# Mutating a nanobody against ribosomal protein L30

The target is L30, a protein of the large (50S) ribosomal subunit, here from a candidate-phylum bacterium. The site is a largely hydrophobic surface where a helix lies beside a β-sheet.

Target sequence: MAKKLKVTLVKSIIGLSPKQEGTVHALGLRRIRQVVEHDDTPTIRGMISQVVFAVEVTEGRGAAVAEQGEPKVSRADRGIEPSGSKKKAERSEAS

Starting nanobody: EVQLLESGGGLVQAGDSLRLSCAASGRTSSIFMVGWFRQAPGKEREFVAAIYLIADLTYYADSVKGRFTISRDNAKNTVYLQMNSLKPEDTAIYYCAASRTASPSSYYRPSAYDYWGQGTQVTVSS

Predicted starting complex, target first:
Amino acid sequence: MAKKLKVTLVKSIIGLSPKQEGTVHALGLRRIRQVVEHDDTPTIRGMISQVVFAVEVTEGRGAAVAEQGEPKVSRADRGIEPSGSKKKAERSEAS
Amino acid sequence: EVQLLESGGGLVQAGDSLRLSCAASGRTSSIFMVGWFRQAPGKEREFVAAIYLIADLTYYADSVKGRFTISRDNAKNTVYLQMNSLKPEDTAIYYCAASRTASPSSYYRPSAYDYWGQGTQVTVSS
Repeated sequence: MAKKLKVTLVKSIIGLSPKQEGTVHALGLRRIRQVVEHDDTPTIRGMISQVVFAVEVTEGRGAAVAEQGEPKVSRADRGIEPSGSKKKAERSEAS
Repeated sequence: EVQLLESGGGLVQAGDSLRLSCAASGRTSSIFMVGWFRQAPGKEREFVAAIYLIADLTYYADSVKGRFTISRDNAKNTVYLQMNSLKPEDTAIYYCAASRTASPSSYYRPSAYDYWGQGTQVTVSS
């Protein structure tokens, strides 16, 4: 049974290079927060890697799991504790 | 379900190097991101490094950049943290964590990770 990937566009396509924009469109994504499912294949993974900074990737519905791409991050502590006081790598640049 | 097993911790002297390993077992095909975190007594758990398994993209906290290197061995389902030029302030319990979500905006947050190891102690004496 092949697994699926859920891919969510989390950054605007405005300002992407023509190659990056083409890759996002080939994945079936056109708007922020749009979610698509794809078979988990080397071709799809290669496309994702070209735009990895703009998408979130999670396991899709390859089995009978009814997840809606739900965000597992809770940030339940974000309201009170400034966890970035140690210069956490939230500012680290992807290279 | 996924199990993570850290190894390689211990007591070393300042200036030494140490290599931590995080071996993953179980249903590892759903893991898209692995991170290392650490927690010293009296401090909050802090991000150290992360690697996206889809693209081999790596991230580091400023405090360890240039000294620590995260890498992986696909054949062994193992992620490594090479720690060079260790300092007393690197003393902490180091945790390996894995996520079913690869996210460019949340890799540094503990809440983004679904599975955690039990931690391994690293102690750096002066």

Numbering is sequential along each chain, without an antibody scheme. Nothing is measured in a lab: structures and outcomes alike are computed.

Initially, the nanobody's CDR1 rests against target Leu5 and Val57 to Glu59, CDR2 covers Ile48, Ser49 and Val52, and CDR3 follows the Val55 to Thr58 strand. Each step mutates the parent sequence, the best design so far, and is compared with it.

## Step 1: p.Arg27Asn

Incorporating p.Arg27Asn in CDR1 is predicted to leave affinity about the same. Arginine only grazes target Glu59, and the shorter, neutral asparagine grazes Lys3 instead. Neither is well anchored, and the parent sequence stays.

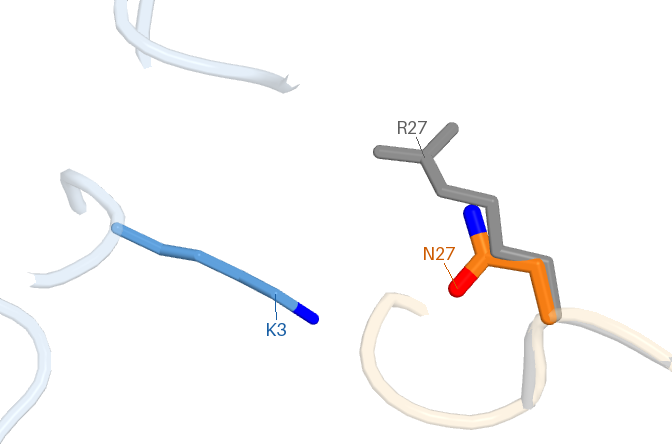
p.Arg27Asn near target Lys3, with the old side chain gray, the new one orange and target residues blue. These views use one predicted model apiece and draw its polar contacts as dashes; the text follows the consensus of the predictions, so the two can differ.

## Step 2: p.Phe32Trp

The p.Phe32Trp variant's modelled engagement with the target fades. This CDR1 phenylalanine packs against target Leu5, Val57, Thr58 and Glu59. Tryptophan reaches Arg45 but gives up Glu59, suggesting that the double ring sits less comfortably. Phenylalanine stays.

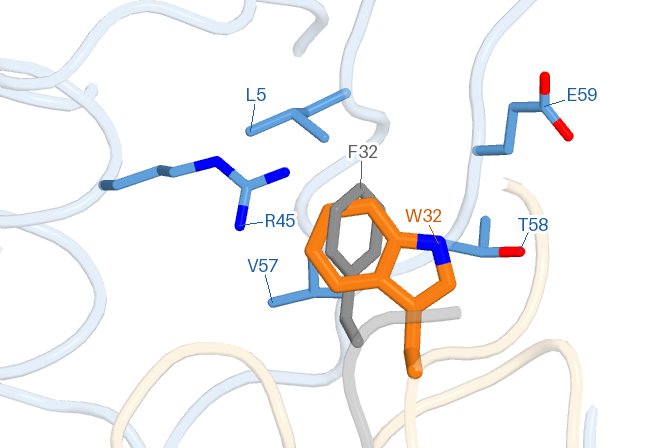
p.Phe32Trp among target Leu5, Arg45, Val57, Thr58 and Glu59.

## Step 3: p.Arg109Tyr

In CDR3, p.Arg109Tyr leaves predicted binding essentially as is. Arginine has no stable partner, while tyrosine leans on target Glu81. That loop contact apparently adds little, and the mutation is dropped.

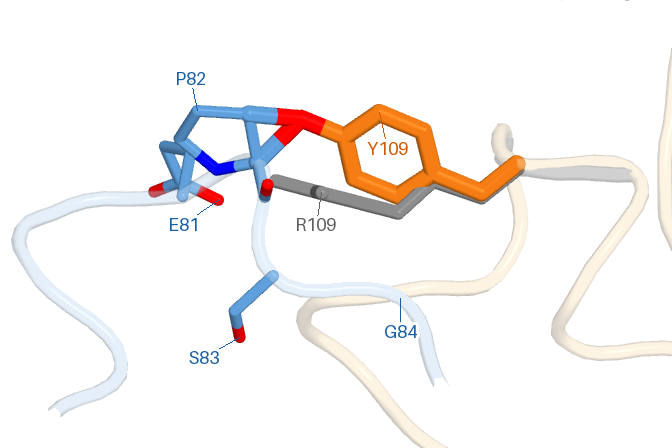
p.Arg109Tyr beside target Glu81 to Gly84.

## Step 4: p.Ser30Val

With p.Ser30Val, the nanobody is expected to bind about equally well, although its pose is different. The CDR1 serine brushes target Lys3 and Glu59, and valine brushes only Glu59. These charged neighbours probably offer little hydrophobic burial. Serine stays.

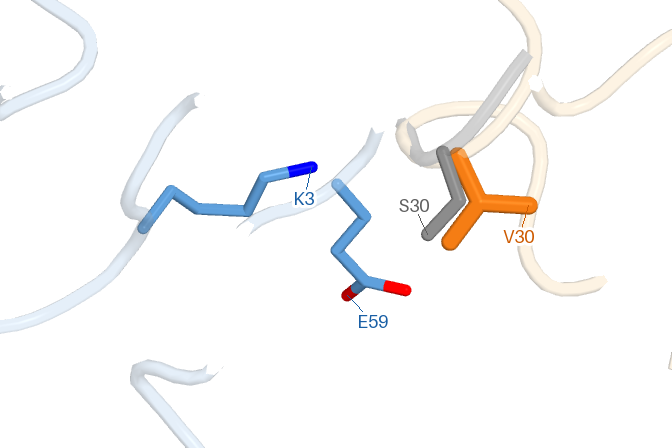
p.Ser30Val near target Lys3 and Glu59.

## Step 5: p.Arg100Lys

Incorporating p.Arg100Lys in CDR3 makes no clear difference to predicted affinity. Lysine keeps the positive charge and the glancing contacts with target Val57, Thr58 and Glu59, losing only a faint one with Lys72. The parent sequence stands.

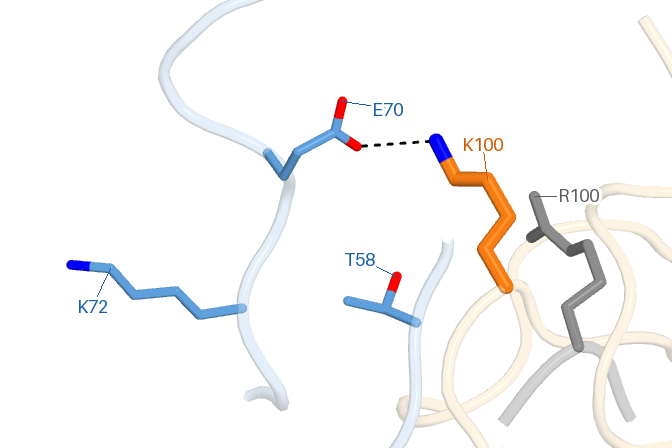
p.Arg100Lys with target Thr58, Glu70 and Lys72.

## Step 6: p.Arg27Glu

The p.Arg27Glu variant's computed engagement holds steady. Reversing this CDR1 charge removes the light touch on target Glu59 and supplies no lasting replacement. With positive, neutral and negative residues faring alike, position 27 looks peripheral. Arginine remains.

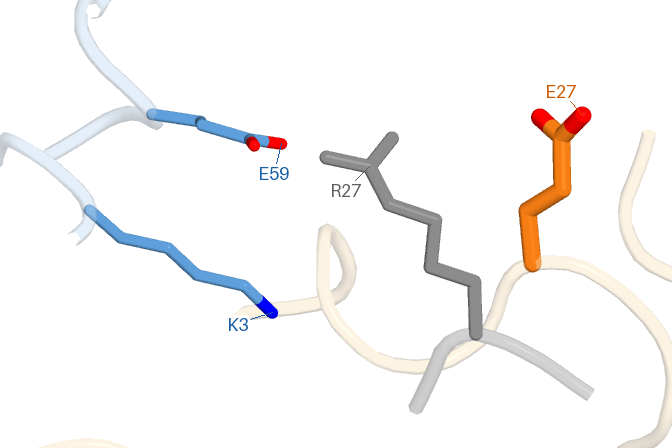
p.Arg27Glu with target Lys3 and Glu59.

## Step 7: p.Ile54Pro

In CDR2, p.Ile54Pro leaves predicted binding roughly unchanged. Isoleucine packs against target Ile48 and Val57, whereas proline merely skims Arg45 and Ser49. As the pose shifts, binder Thr101 gains a hydrogen bond to target Thr58, which may offset the lost packing. Isoleucine is kept.

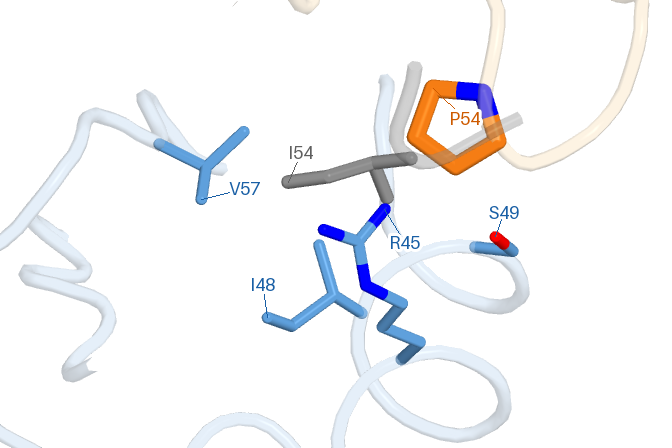
p.Ile54Pro with target Arg45, Ile48, Ser49 and Val57.

## Step 8: p.Phe32Tyr

The CDR1 mutation p.Phe32Tyr makes the nanobody a stronger predicted binder. Tyrosine keeps all of phenylalanine's partners and adds target Lys3, while binder Ser30 settles against Glu59. Unlike tryptophan, it preserves the ring's shape, and its hydroxyl plausibly suits the patch's polar rim. This becomes the parent sequence.

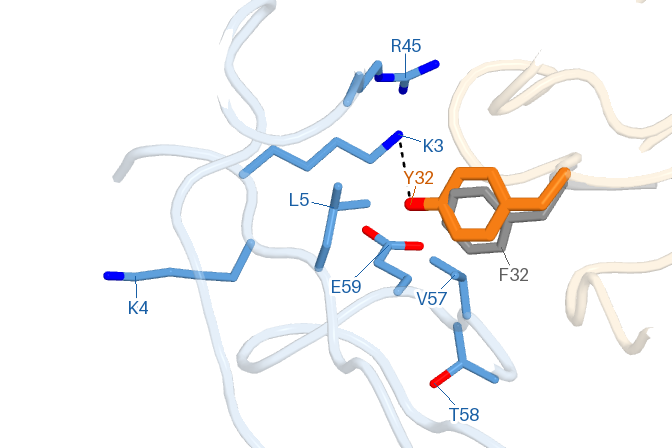
p.Phe32Tyr among target Lys3 to Leu5, Arg45 and Val57 to Glu59.

## Step 9: p.Ala102His

Incorporating p.Ala102His in CDR3 is predicted to reduce affinity. Alanine makes a backbone-to-backbone hydrogen bond with target Val57. Histidine keeps it and adds packing against Val52, so lost contacts are not the explanation; the polar ring may crowd a tight, hydrophobic spot. Alanine stays.

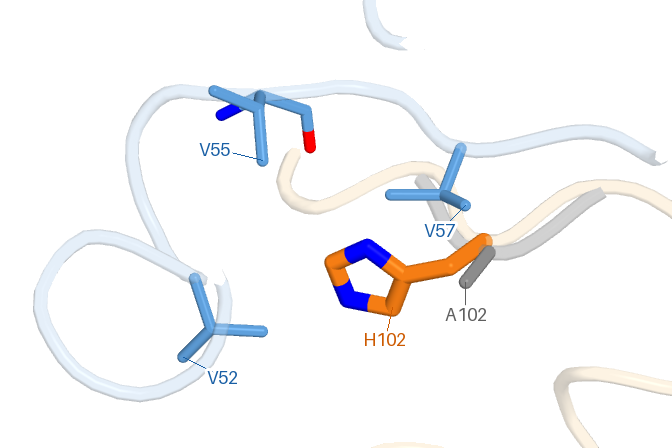
p.Ala102His with target Val52, Val55 and Val57.

## Step 10: p.Ser105Asp

The p.Ser105Asp variant's modelled engagement stays about level. This CDR3 serine has no consistent target contact, and aspartate forms a salt bridge with target Lys11. The cost of taking both charges out of water may cancel the gain. The mutation is not kept.

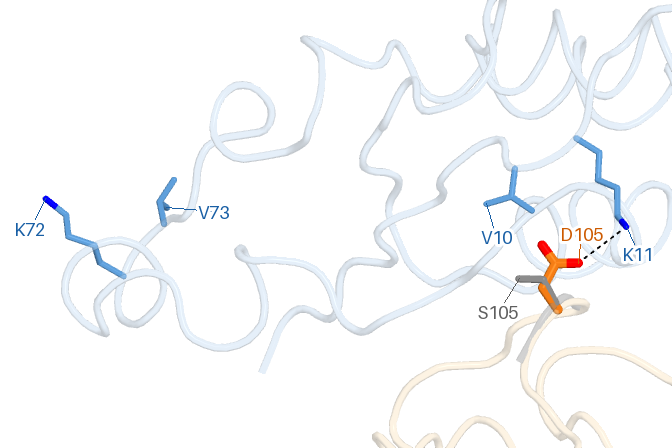
p.Ser105Asp near target Val10, Lys11, Lys72 and Val73.

## Step 11: p.Ser105Thr

At the same position, p.Ser105Thr strengthens predicted binding. Threonine lightly touches target Val10, Lys11 and Glu56. Binder Arg100 gains a backbone hydrogen bond to target Thr58, which binder Thr101 stops packing against. With such faint direct contacts, threonine's β-branch may help mainly by steadying the loop, as serine and aspartate would not. The mutation joins the parent sequence.

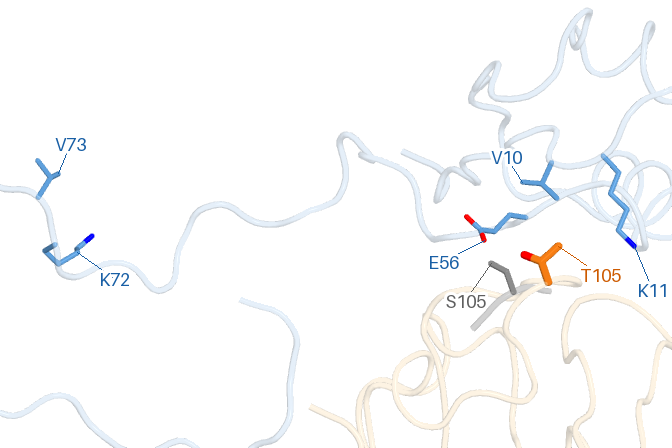
p.Ser105Thr with target Val10, Lys11, Glu56, Lys72 and Val73.

## Step 12: p.Ser103Asn

The CDR3 mutation p.Ser103Asn leaves the nanobody a weaker predicted binder. Both serine and asparagine pack against target Glu56 and hydrogen-bond to it, so the contacts do not explain the loss. The longer amide may fit less easily. Serine stays.

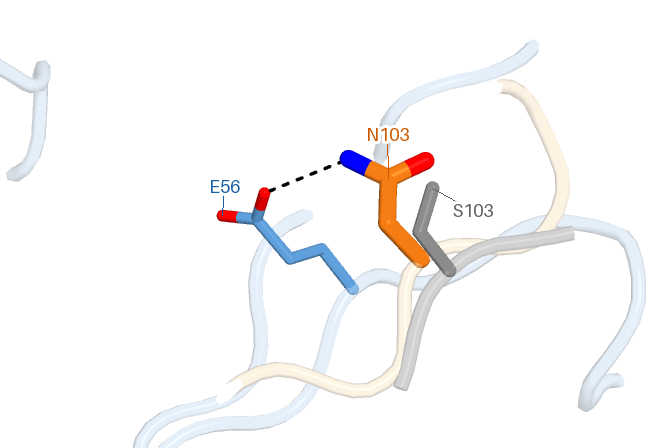
p.Ser103Asn beside target Glu56.

## Step 13: p.Pro104Leu

Incorporating p.Pro104Leu in CDR3 lowers predicted affinity. Proline rests on target Val10, Phe53 and Val55; leucine keeps only Phe53 and adds Val52. Binder Thr101 regains target Thr58, but binder Ala55 leaves target Val52, and the hydrogen bonds from binder Arg100 and Ser103 disappear. Proline probably holds the loop in register, and is retained.

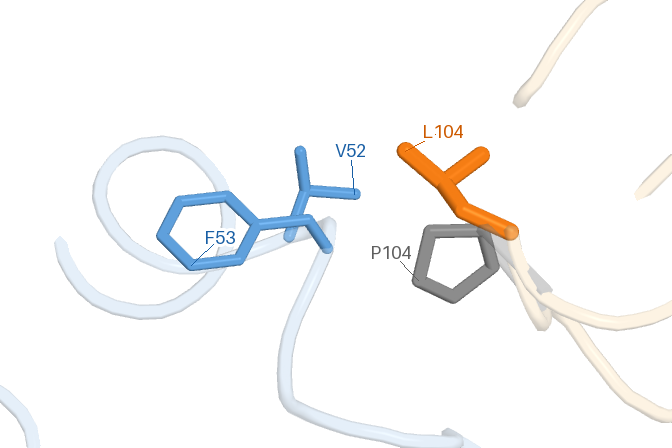
p.Pro104Leu with target Val52 and Phe53.

## Step 14: p.Leu53Pro

The p.Leu53Pro variant's computed engagement weakens. This CDR2 leucine only brushes target Arg45, and proline makes no lasting contact. So small a loss suggests an indirect effect, perhaps on the loop's shape. Leucine stays.

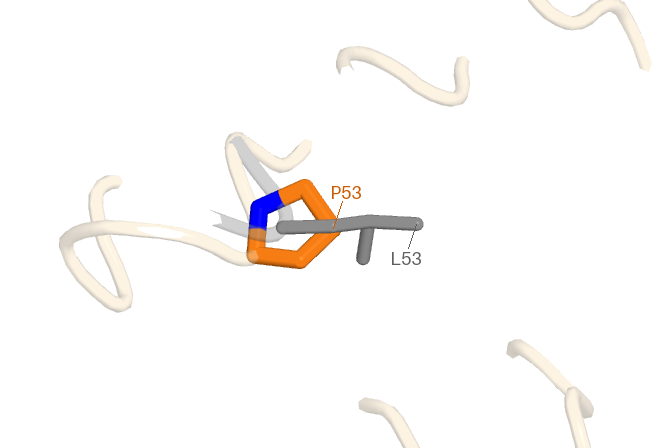
p.Leu53Pro, with no target residue close enough to draw.

## Step 15: p.Ser103Gly

In CDR3, p.Ser103Gly weakens predicted binding. Glycine loses serine's hydrogen bond to target Glu56 and only skims Val55 and Glu56. Binder Thr101 regains Thr58, but binder Ala55, Arg100 and Pro104 lose contacts with target Val52, Thr58 and Val55, respectively. Given the asparagine result, the position seems to need a hydrogen-bonding side chain that is also compact. Serine remains.

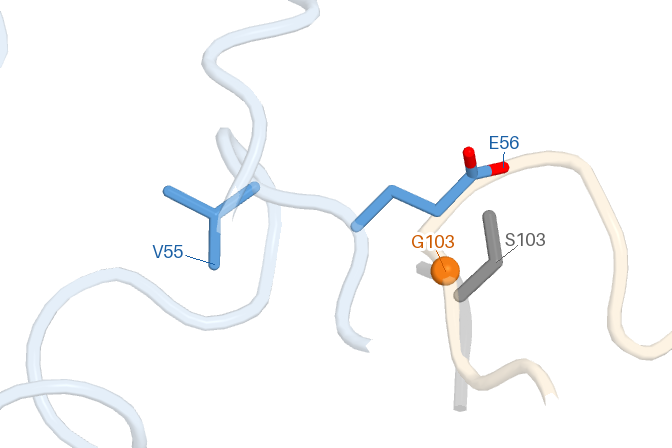
p.Ser103Gly with target Val55 and Glu56.

## Step 16: p.Leu57Tyr

With p.Leu57Tyr in CDR2, the nanobody is expected to bind more strongly. Both residues pack against target Val52. Binder Thr101 recovers its packing against target Thr58, while Arg100 loses its backbone hydrogen bond there. The contacts give no clear reason, though the broader ring may cover Val52 better. This becomes the parent sequence.

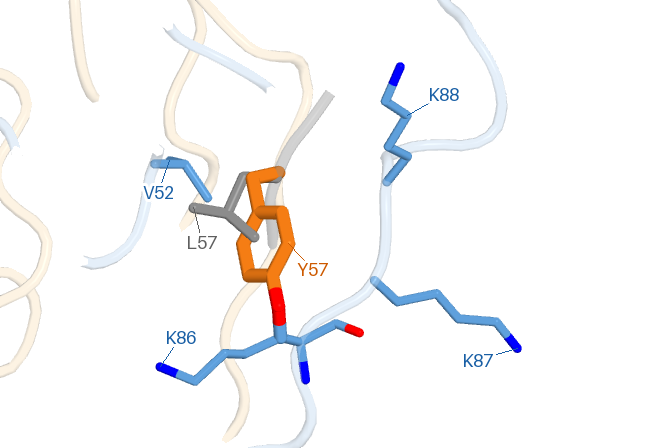
p.Leu57Tyr with target Val52 and Lys86 to Lys88.

## Step 17: p.Tyr52Lys

Incorporating p.Tyr52Lys in CDR2 sharply reduces predicted affinity. Tyrosine packs against target Val52 and Val57 and hydrogen-bonds to the Val55 backbone. Lysine bonds to the backbones of both Val52 and Val55 and still packs against Val52, but it loses Val57, as does binder Tyr32. An extra hydrogen bond probably cannot repay replacing a ring with a charge among valines. Tyrosine stays.

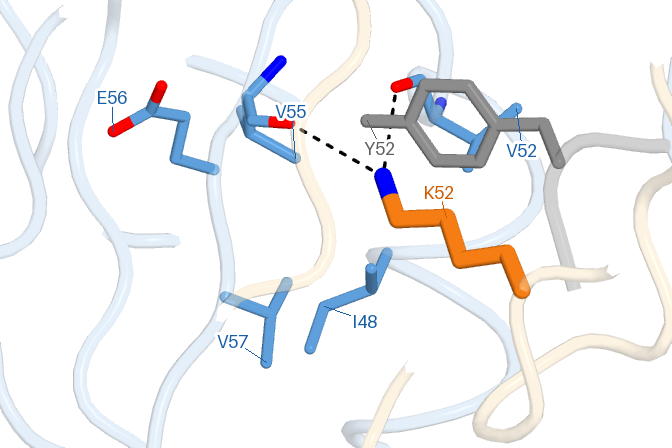
p.Tyr52Lys among target Ile48, Val52 and Val55 to Val57.

## Step 18: p.Leu53Tyr

The p.Leu53Tyr variant's modelled engagement declines. Tyrosine grazes target Arg45 just as leucine does, but nearby binder Ala55 loses its packing against target Val52. Together with the proline result, this suggests that leucine helps position CDR2. The mutation is dropped.

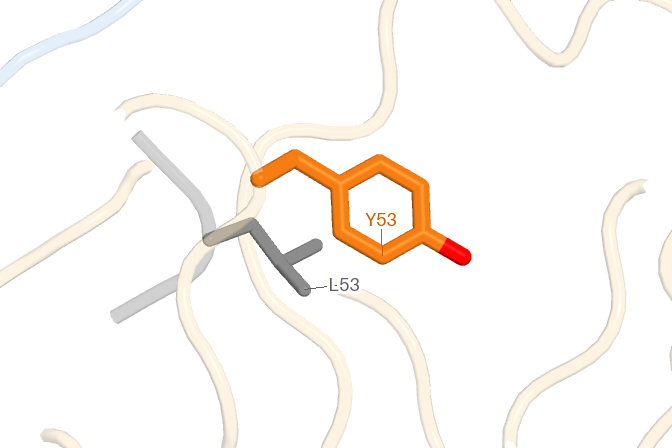
p.Leu53Tyr, with no target residue near enough to show.

## The resulting nanobody

The best design comes from step 16 and carries p.Phe32Tyr, p.Ser105Thr and p.Leu57Tyr. It is predicted to bind far better than the starting nanobody, with a confidently modelled interface.

Final sequence: EVQLLESGGGLVQAGDSLRLSCAASGRTSSIYMVGWFRQAPGKEREFVAAIYLIADYTYYADSVKGRFTISRDNAKNTVYLQMNSLKPEDTAIYYCAASRTASPTSYYRPSAYDYWGQGTQVTVSS

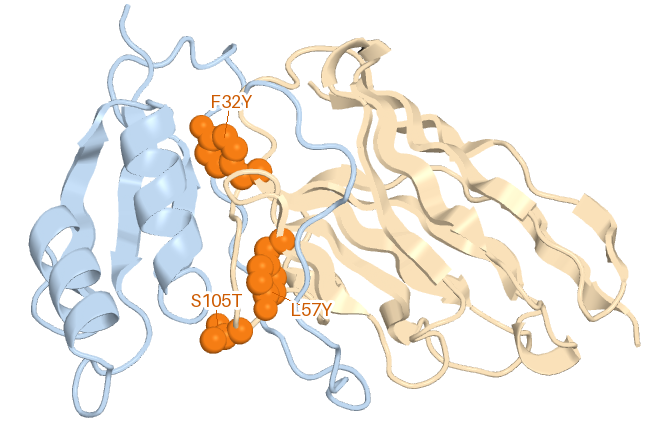
The final complex, target pale blue and nanobody pale orange, with mutated side chains as orange spheres.

## What L30 wants from a binder

The predictions favor aromatic cover of the hydrophobic surface. Binder Tyr32 spans target Lys3, Leu5 and Val57 to Glu59. Binder Tyr52 packs against target Val52 and Val57 and bonds to the Val55 backbone, while binder Tyr57 also covers Val52. Binder Ile54 and Ala55 meet the helix, though position 54 tolerates proline.

Along the target strand, they favor compact CDR3 residues: Ala102 pairing its backbone with target Val57, Ser103 hydrogen-bonding to Glu56, Pro104 resting on Val10, Phe53, Val55 and Glu56, and Thr105 against Lys11.

They disfavor a positive charge at binder position 52, tryptophan at 32, larger residues at 102 to 104, glycine at 103, and replacing Leu53 with proline or tyrosine. The mutations tried at peripheral positions 27, 30, 100 and 109 make little difference. A new contact, even a salt bridge, does not by itself improve predicted binding, so judge each mutation by its effect on the whole interface.